# A nanobody against a bacterial DUF4440 domain

How does a binder grip a patch where small, greasy side chains on a helix lie among charged groups and exposed loop backbone? That is the problem posed by this site on a bacterial DUF4440 domain-containing protein. All structures and binding effects here are computed, not measured.

Target: MTPATIPQGFRDTNRIFEEEVVGKGDFAALARVYTNDATILPPGAGMITGLAPIQEFWKQAAVALGVKSLLLHSLSVEVLGDTAYEIGRAEIVTAGDPMNVKYVVVWKHDGASWKWHVDIWNAAS

Starting nanobody: QVQLVESGGGLVQAGGSLRLSCAASGSTVSGASMGWYRQAPGKQRELVAAIVLNYFTYYADSVKGRFTLSRDNAKNTVYLQMNSLKPEDTAVYYCNVFRGDEYWGQGTQVTVSS

Folding the sequences together gives this model.
């Protein structure tokens, strides 16, 4: 695992999540972050598949936790054609204690951009 | 319109237990996200516990292992079981429910004496 300059296409997508989705509360922008058939694996919970239920999950989480900001820190990205995996950390400012998570995201390129296809995270420690 | 009414607060000795209730009317708590906040005098309101839909549960570090969030869909009620209470848990506790819009209860006082 190499501390890395993350390729711009991945940073562009991560920035949409950080700035538009979380920073502006624009959950419709998740259509530019996740593939239509993506799956998320929240800690201690069942899997959620599909763009619409994923949008609802993040909207609900942002309100329920009082999320103020989120920063993604990519630690490595391994690209395998039009698929990639990323290992990273995130810092989440909430209405309660800050949350620090570690994550793996499987990416897919859809011909136009890199998007999150599988997203799993849990507590950093 | 959803209305939330908290109850179950009061005065309790350190080490004791209380169960807070948040009764909802006007909509169900089933499939909703919900949480409990608290506010001590002179402090900002802080999130204590939350459940995102039926998936993710958050507890503040200061209450982990002592507080348990639950929901009873038949009674349309959300609970916060508070065990091993400490004087620093003294606060007004507020129920919060999100279902399309965000709704808040009026608050219930919890006072933990040493």
């Amino acid at each position: 695992m190499t501390p890395a300059t993350i390729p711009q296409g991945f940073r562009d997508t991560n920035r949409i999540f950080e700035e538009e989705v979380v920073g502006k509360g624009d959950f419709a922008a998740l259509a530019r972050v996740y593939t239509n058939d993506a799956t998320i694996l929240p800690p201690g919970a069942g899997m959620i598949t599909g763009l619409a239920p994923i949008q609802e999950f993040w909207k609900q989480a942002a309100v329920a936790l009082g999320v103020k900001s989120l920063l993604l820190h990519s630690l490595s990205v391994e690209v395998l054609g039009d698929t990639a995996y990323e290992i990273g950390r995130a810092e989440i400012v909430t209405a309660g204690d800050p949350m620090n998570v570690k994550y793996v995201v499987v990416w897919k390129h859809d011909g136009a951009s890199w998007k999150w296809h599988v997203d799993i995270w849990n507590a950093a420690s | 319109q959803v209305q939330l009414v908290e109850s179950g607060g009061g005065l309790v000795q350190a080490g004791g237990s209380l169960r807070l209730s948040c009764a909802a009317s006007g909509s169900t708590v089933s499939g909703a996200s919900m949480g409990w906040y608290r506010q001590a005098p002179g402090k900002q309101r802080e999130l204590v516990a939350a459940i995102v839909l039926n998936y993710f549960t958050y507890y503040a570090d200061s209450v982990k292992g002592r507080f348990t969030l639950s929901r009873d869909n038949a009674k349309n009620t959300v609970y916060l079981q508070m065990n091993s209470l400490k004087p620093e848990d003294t606060a007004v506790y507020y129920c919060n429910v999100f279902r399309g819009d965000e709704y808040w209860g009026q608050g219930t006082q919890v006072t933990v004496s040493s």

Numbering runs sequentially along each chain, not by an antibody scheme. Each round makes one substitution in the parent, the best design so far, which changes only where stated.

## CDR2 and CDR3 against the helix

Round 1. Binder A50, in CDR2, only grazes target A64 and L65. What does A50P do to binding?

Prediction: Decline, and a large one. No reliable pose emerges. So light a contact explains little, but proline may distort the strand leading into CDR2.

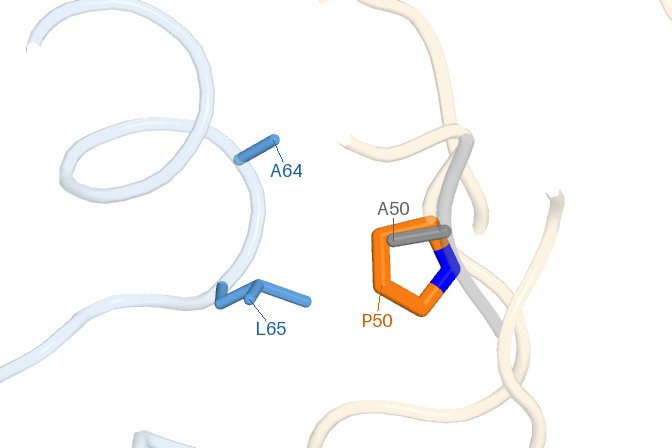
A50P overlaid on the earlier pose near target A64 and L65, with the old side chain gray, the new one orange and target residues blue. These views use one predicted model apiece and draw its polar contacts as dashes; the text counts only contacts that most of the models share.

Round 2. Binder Y58, also in CDR2, rests on target L65 and hydrogen-bonds to the backbone of D97. Is Y58L an improvement?

Prediction: No, a severe regression. The model cannot place the binder with confidence. Leucine is hydrophobic but has neither ring nor hydroxyl, so it probably cannot serve both partners.

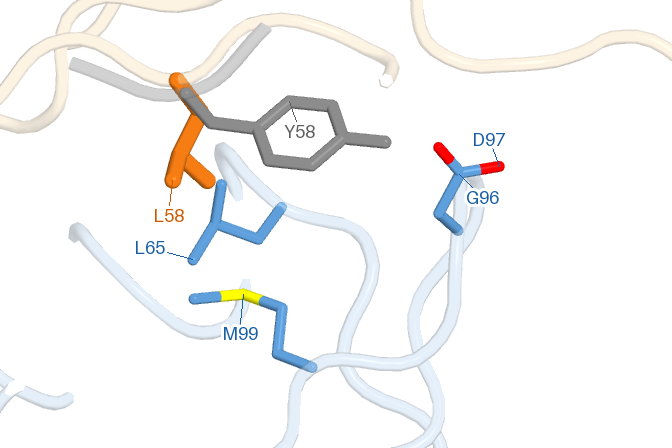
Y58L overlaid on the earlier pose beside target L65 and D97.

Round 3. Binder F98, in CDR3, lies against target K59, Q60 and V63. Does F98S tighten or loosen binding?

Prediction: Loosened greatly, by the look of it. The pose becomes uncertain, plausibly because serine is too small and polar to cover this stretch of helix.

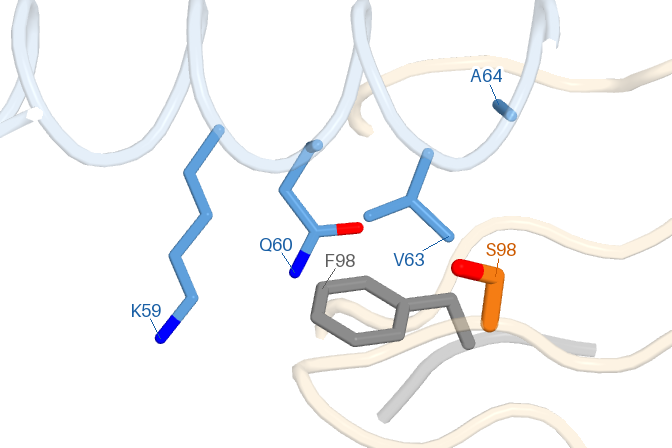
F98S overlaid on the earlier pose near target K59, Q60 and V63.

Round 4. F98L replaces the same ring over target K59, Q60 and V63. Would it be worth keeping?

Prediction: No, binding declines. Leucine still meets Q60 and V63, though not K59. A branched side chain probably covers the helix less well than a flat ring.

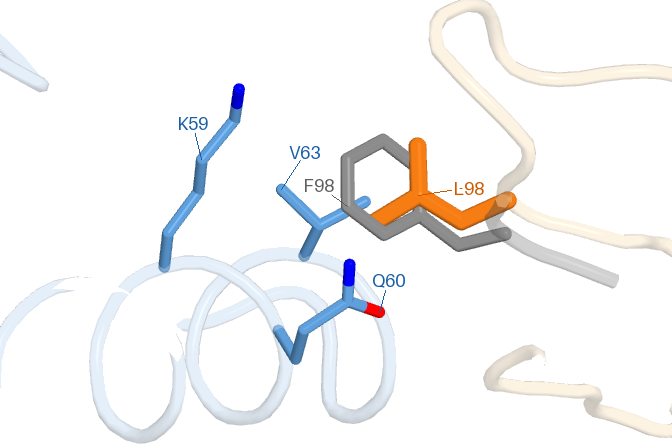
F98L beside target K59, Q60 and V63.

## Between target L65 and D97

Round 5. Y58F removes just the hydroxyl from the binder tyrosine that touches target L65 and bonds to D97. Which way does binding move, if at all?

Prediction: Steeply downward. No dependable pose remains. Since the ring is retained, this points to the hydroxyl and its backbone hydrogen bond as important.

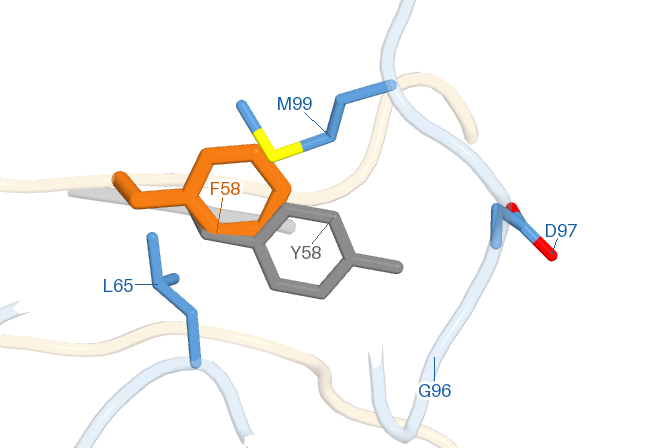
Y58F beside target L65, G96, D97 and M99.

Round 6. Y58S puts a hydroxyl on a short side chain where tyrosine spans target L65 and D97. What verdict describes the effect?

Prediction: Decline. The binder's placement is doubtful, and serine likely cannot reach as far as tyrosine. The contacts do not explain why it suffers less than phenylalanine.

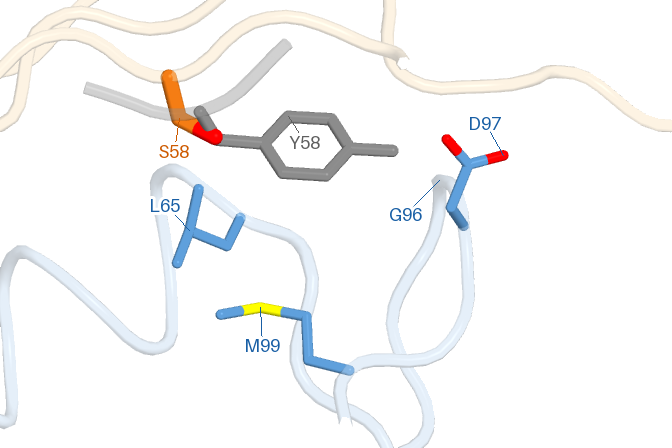
Y58S near target L65 and D97.

Round 7. Y58W offers target L65 and D97 a larger ring system in place of tyrosine. Does this improve binding?

Prediction: No, a major regression. Again there is no trustworthy pose. Tryptophan can donate a hydrogen bond, but presumably from the wrong position.

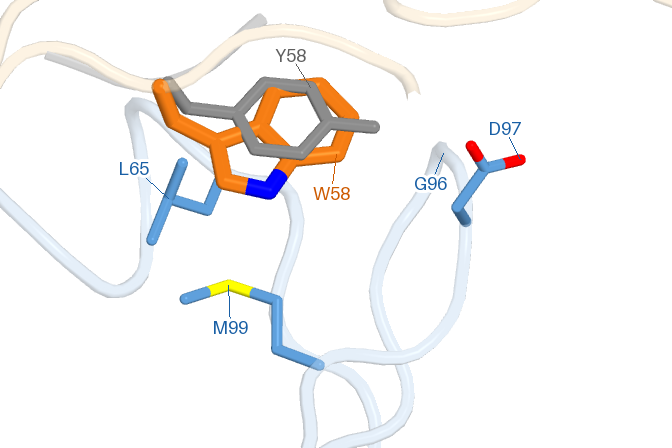
Y58W with target L65, G96, D97 and M99.

## Around target Q60

Round 8. Binder S33, in CDR1, hydrogen-bonds to target Q60. With S33E, is binding tighter or looser?

Prediction: Much looser, it appears. The model settles on no convincing arrangement. A longer, charged side chain may fit poorly where serine's compact hydroxyl meets the glutamine.

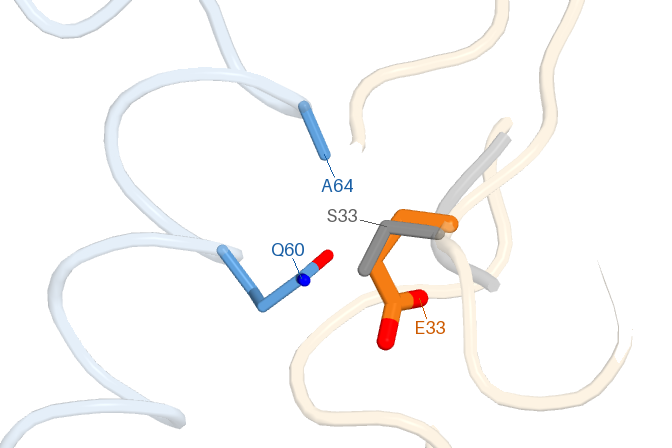
S33E overlaid on the earlier pose near target Q60 and A64.

Round 9. Binder V52, in CDR2, nestles against target F57, Q60 and A61. Would V52D be worth adopting?

Prediction: No, binding falls sharply. The complex has no reliable pose. Burying a carboxylate against this largely nonpolar surface would probably cost water contacts that nothing replaces.

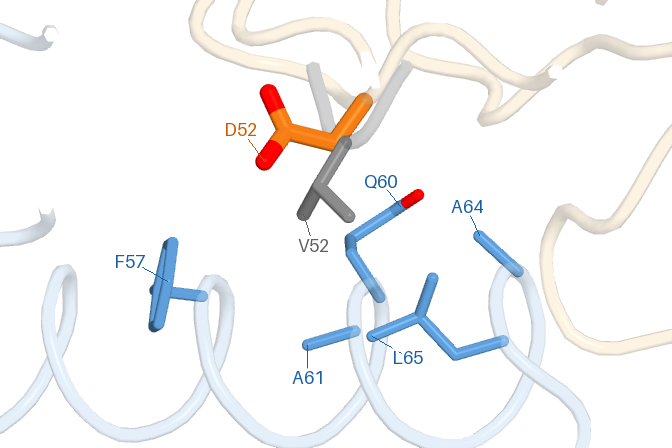
V52D overlaid on the earlier pose among target F57, Q60, A61, A64 and L65.

Round 10. S33G removes the binder side chain that bonds to target Q60. In which direction, if any, does binding shift?

Prediction: Far downward. The pose is again uncertain. Glycine cannot crowd anything, so the missing hydroxyl is a likely cause, though added flexibility could contribute.

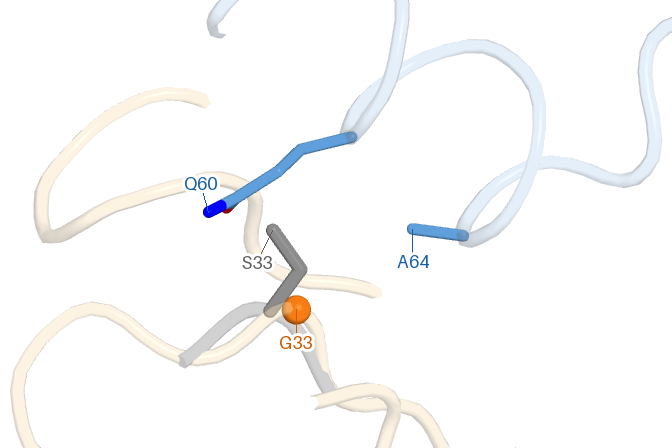
S33G near target Q60 and A64.

## The rim of the interface

Round 11. Binder Y55, in CDR2, touches target A45, I48 and F57. What is the consequence of Y55L?

Prediction: None, or nearly so. Leucine keeps all three contacts, suggesting that hydrophobic bulk is enough here. The parent retains tyrosine.

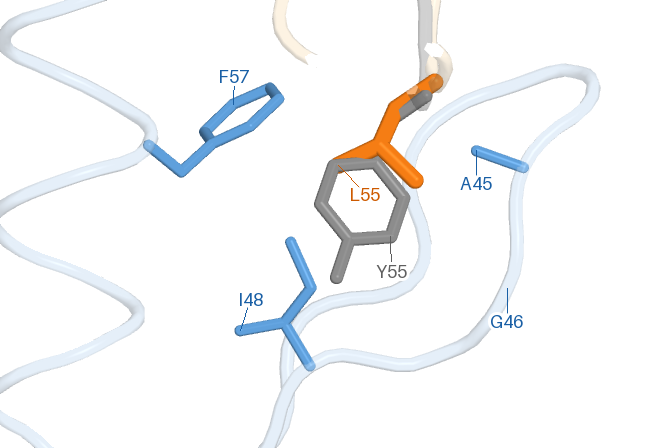
Y55L beside target A45, I48 and F57.

Round 12. Binder N54, in CDR2, has no lasting contact with the target. Does N54K represent an improvement?

Prediction: Yes, an improvement, and this becomes the parent. Lysine makes no consistent contact either, but binder V52 now reaches target A64. A small shift in the loop is possible, though the contacts leave the cause unsettled.

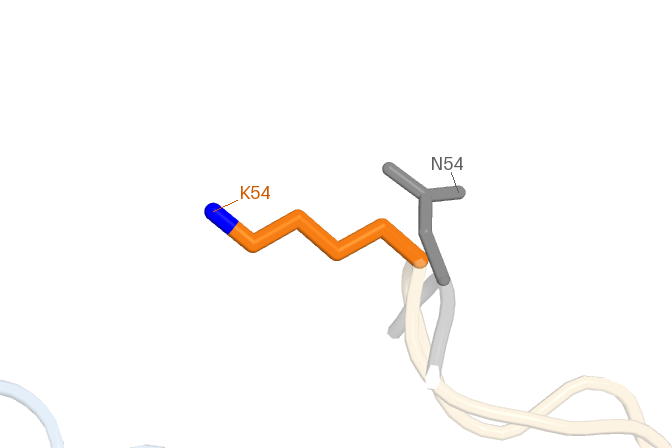
N54K, with no target residue close enough to be drawn.

Round 13. Binder E102, in CDR3, just brushes target V63. Does E102Q tighten or loosen the interaction?

Prediction: Tightened, by the look of it, and the substitution joins N54K in the parent. Glutamine settles against V63, probably because a neutral amide is easier than a carboxylate to place beside a hydrocarbon.

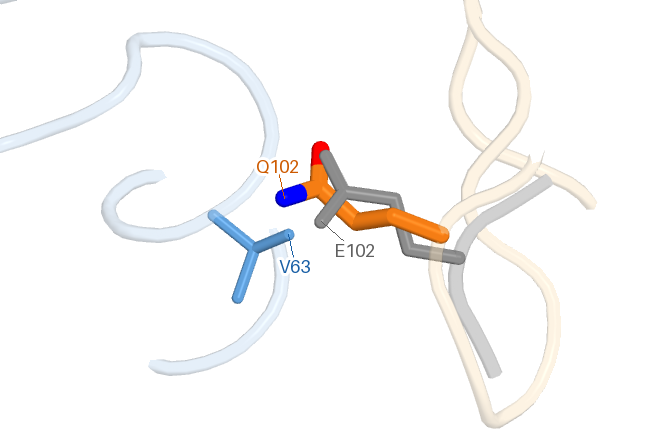
E102Q beside target V63.

Round 14. Binder L53, in CDR2, leans on target Q60. Would L53R be worth keeping?

Prediction: Yes, binding improves. Arginine preserves the Q60 contact and adds a salt bridge to target E56. Its long stem seems to replace leucine's packing while delivering a complementary charge. The parent now carries N54K, E102Q and L53R.

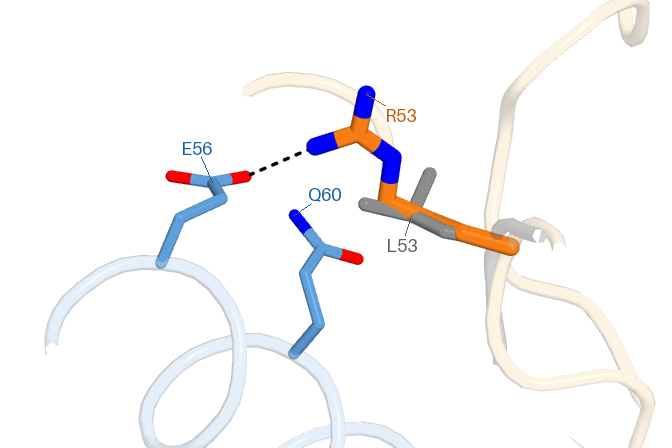
L53R with target E56 and Q60.

## Contacts across the three CDRs

Round 15. In this parent, binder Y58 still touches target L65 and bonds to the D97 backbone. Which way, if any, does Y58N move binding?

Prediction: Strongly downward. Asparagine keeps the L65 contact but loses the hydrogen bond, probably because its amide falls short of the loop.

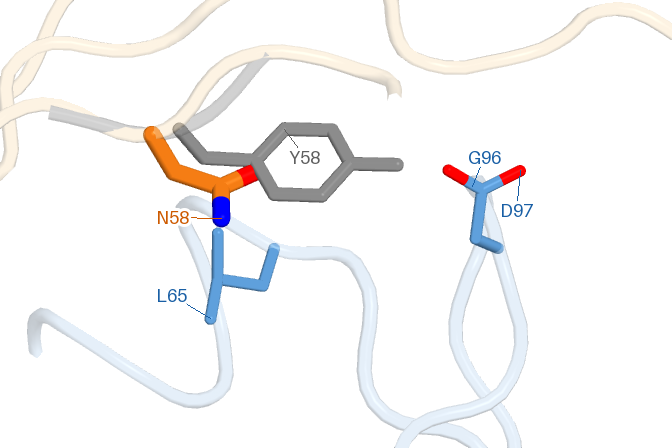
Y58N near target L65, G96 and D97.

Round 16. Y58R puts a long, positive side chain in place of the tyrosine linking target L65 and D97. What is the effect?

Prediction: Decline. Arginine lies against L65 and M99, but forms neither the backbone bond nor a salt bridge with D97. The extra packing may partly offset that loss.

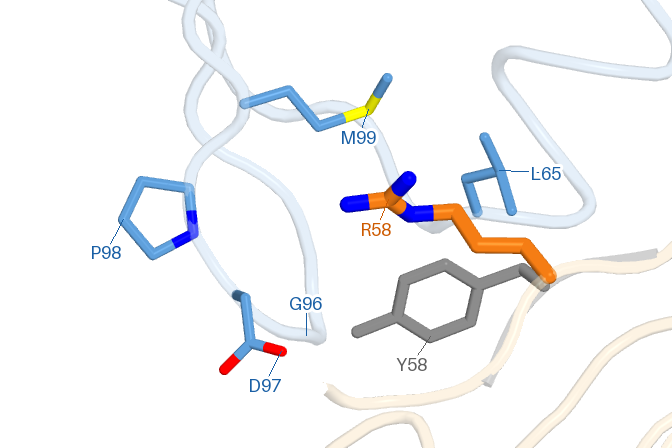
Y58R among target L65, D97, P98 and M99.

Round 17. S33L swaps the binder serine bonded to target Q60 for a hydrophobic residue. Is binding improved?

Prediction: No, it regresses badly. No credible pose is found. With glutamate, glycine and leucine all faring poorly, this position seems to need a small hydrogen-bonding side chain.

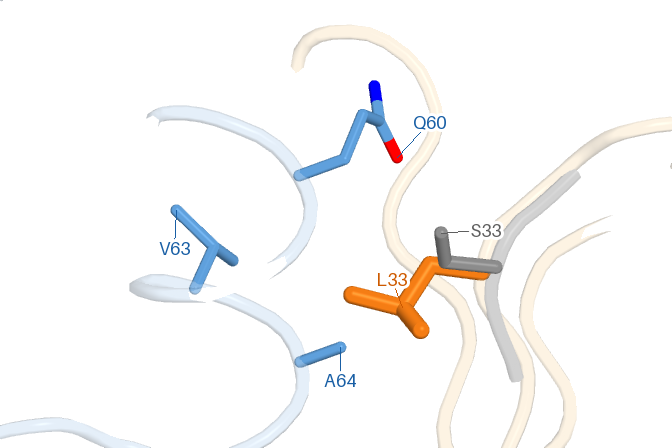
S33L overlaid on the earlier pose near target Q60, V63 and A64.

Round 18. F98Y adds a hydroxyl to the binder ring covering target K59, Q60 and V63. Is binding tightened or loosened?

Prediction: Seemingly neither, so phenylalanine stays. Tyrosine contacts Q60 and V63 but not K59. Leucine touched the same pair and did worse, so the aromatic ring probably matters more than reaching K59.

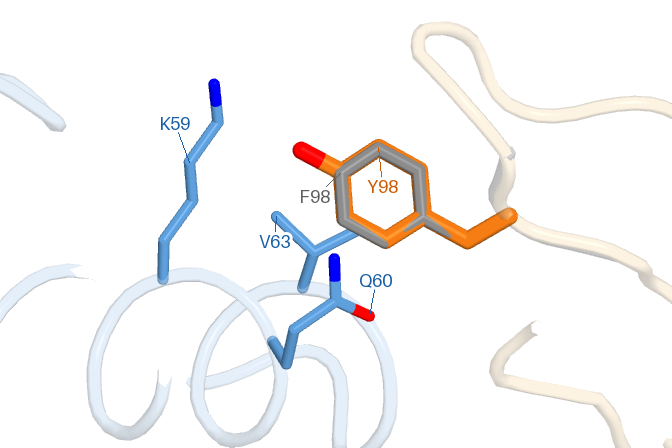
F98Y beside target K59, Q60 and V63.

Round 19. Binder F56, in CDR2, sits against target F57, A61 and L65 in the current parent. Would F56D be worth adopting?

Prediction: No, binding drops steeply. The binder takes a different pose, in which aspartate has no stable target contact. A small, charged group is presumably a poor substitute for a ring on this oily patch.

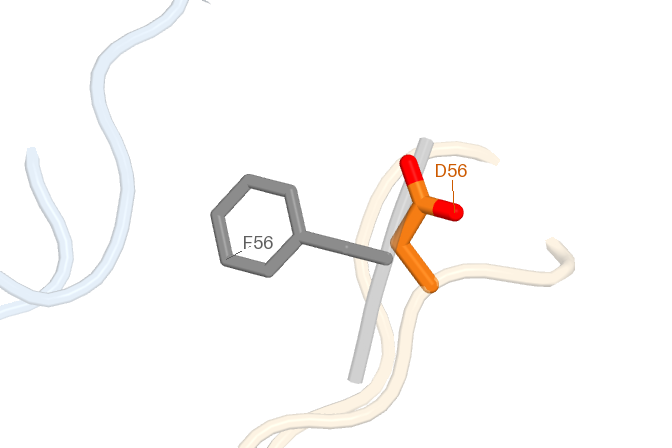
F56D with the old binder overlaid on the new pose and no target residue near enough to draw.

## The interface as a whole

The best design comes from round 14 and combines L53R, N54K and E102Q. It has a confidently modelled interface and is predicted to bind far better than the start.

Final nanobody: QVQLVESGGGLVQAGGSLRLSCAASGSTVSGASMGWYRQAPGKQRELVAAIVRKYFTYYADSVKGRFTLSRDNAKNTVYLQMNSLKPEDTAVYYCNVFRGDQYWGQGTQVTVSS

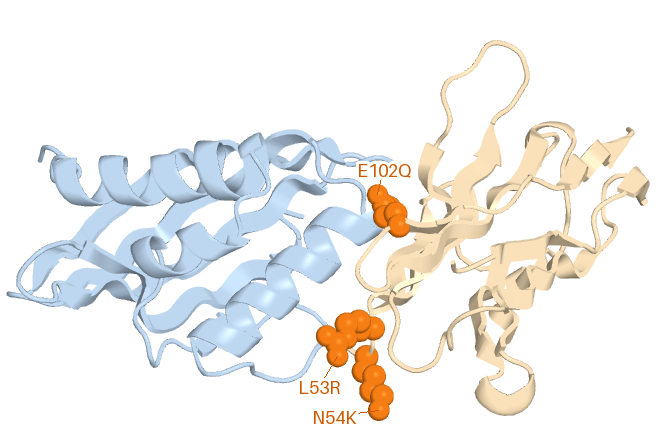
The final complex, with the target pale blue, the binder pale orange and side chains that differ from the start as orange spheres.

At the center, the predictions favor tyrosine at binder position 58, joining target L65 to the D97 backbone, and serine at 33, bonded to target Q60. They favor nonpolar side chains at binder 52 and 56 against the helix around target A61, and an aromatic ring at binder 98 over target Q60 and V63. Binder framework residues Y37, L47 and D61 also meet the target loop at A95 and D97, but are untested.

At the rim, they favor binder R53 paired with target E56, neutral Q102 beside target V63 and, for less clear reasons, binder K54. Binder position 55 accepts either tyrosine or leucine. They argue against proline at binder 50, aspartate at 52 or 56, a nonaromatic residue at 98, and every replacement tried for S33 or Y58.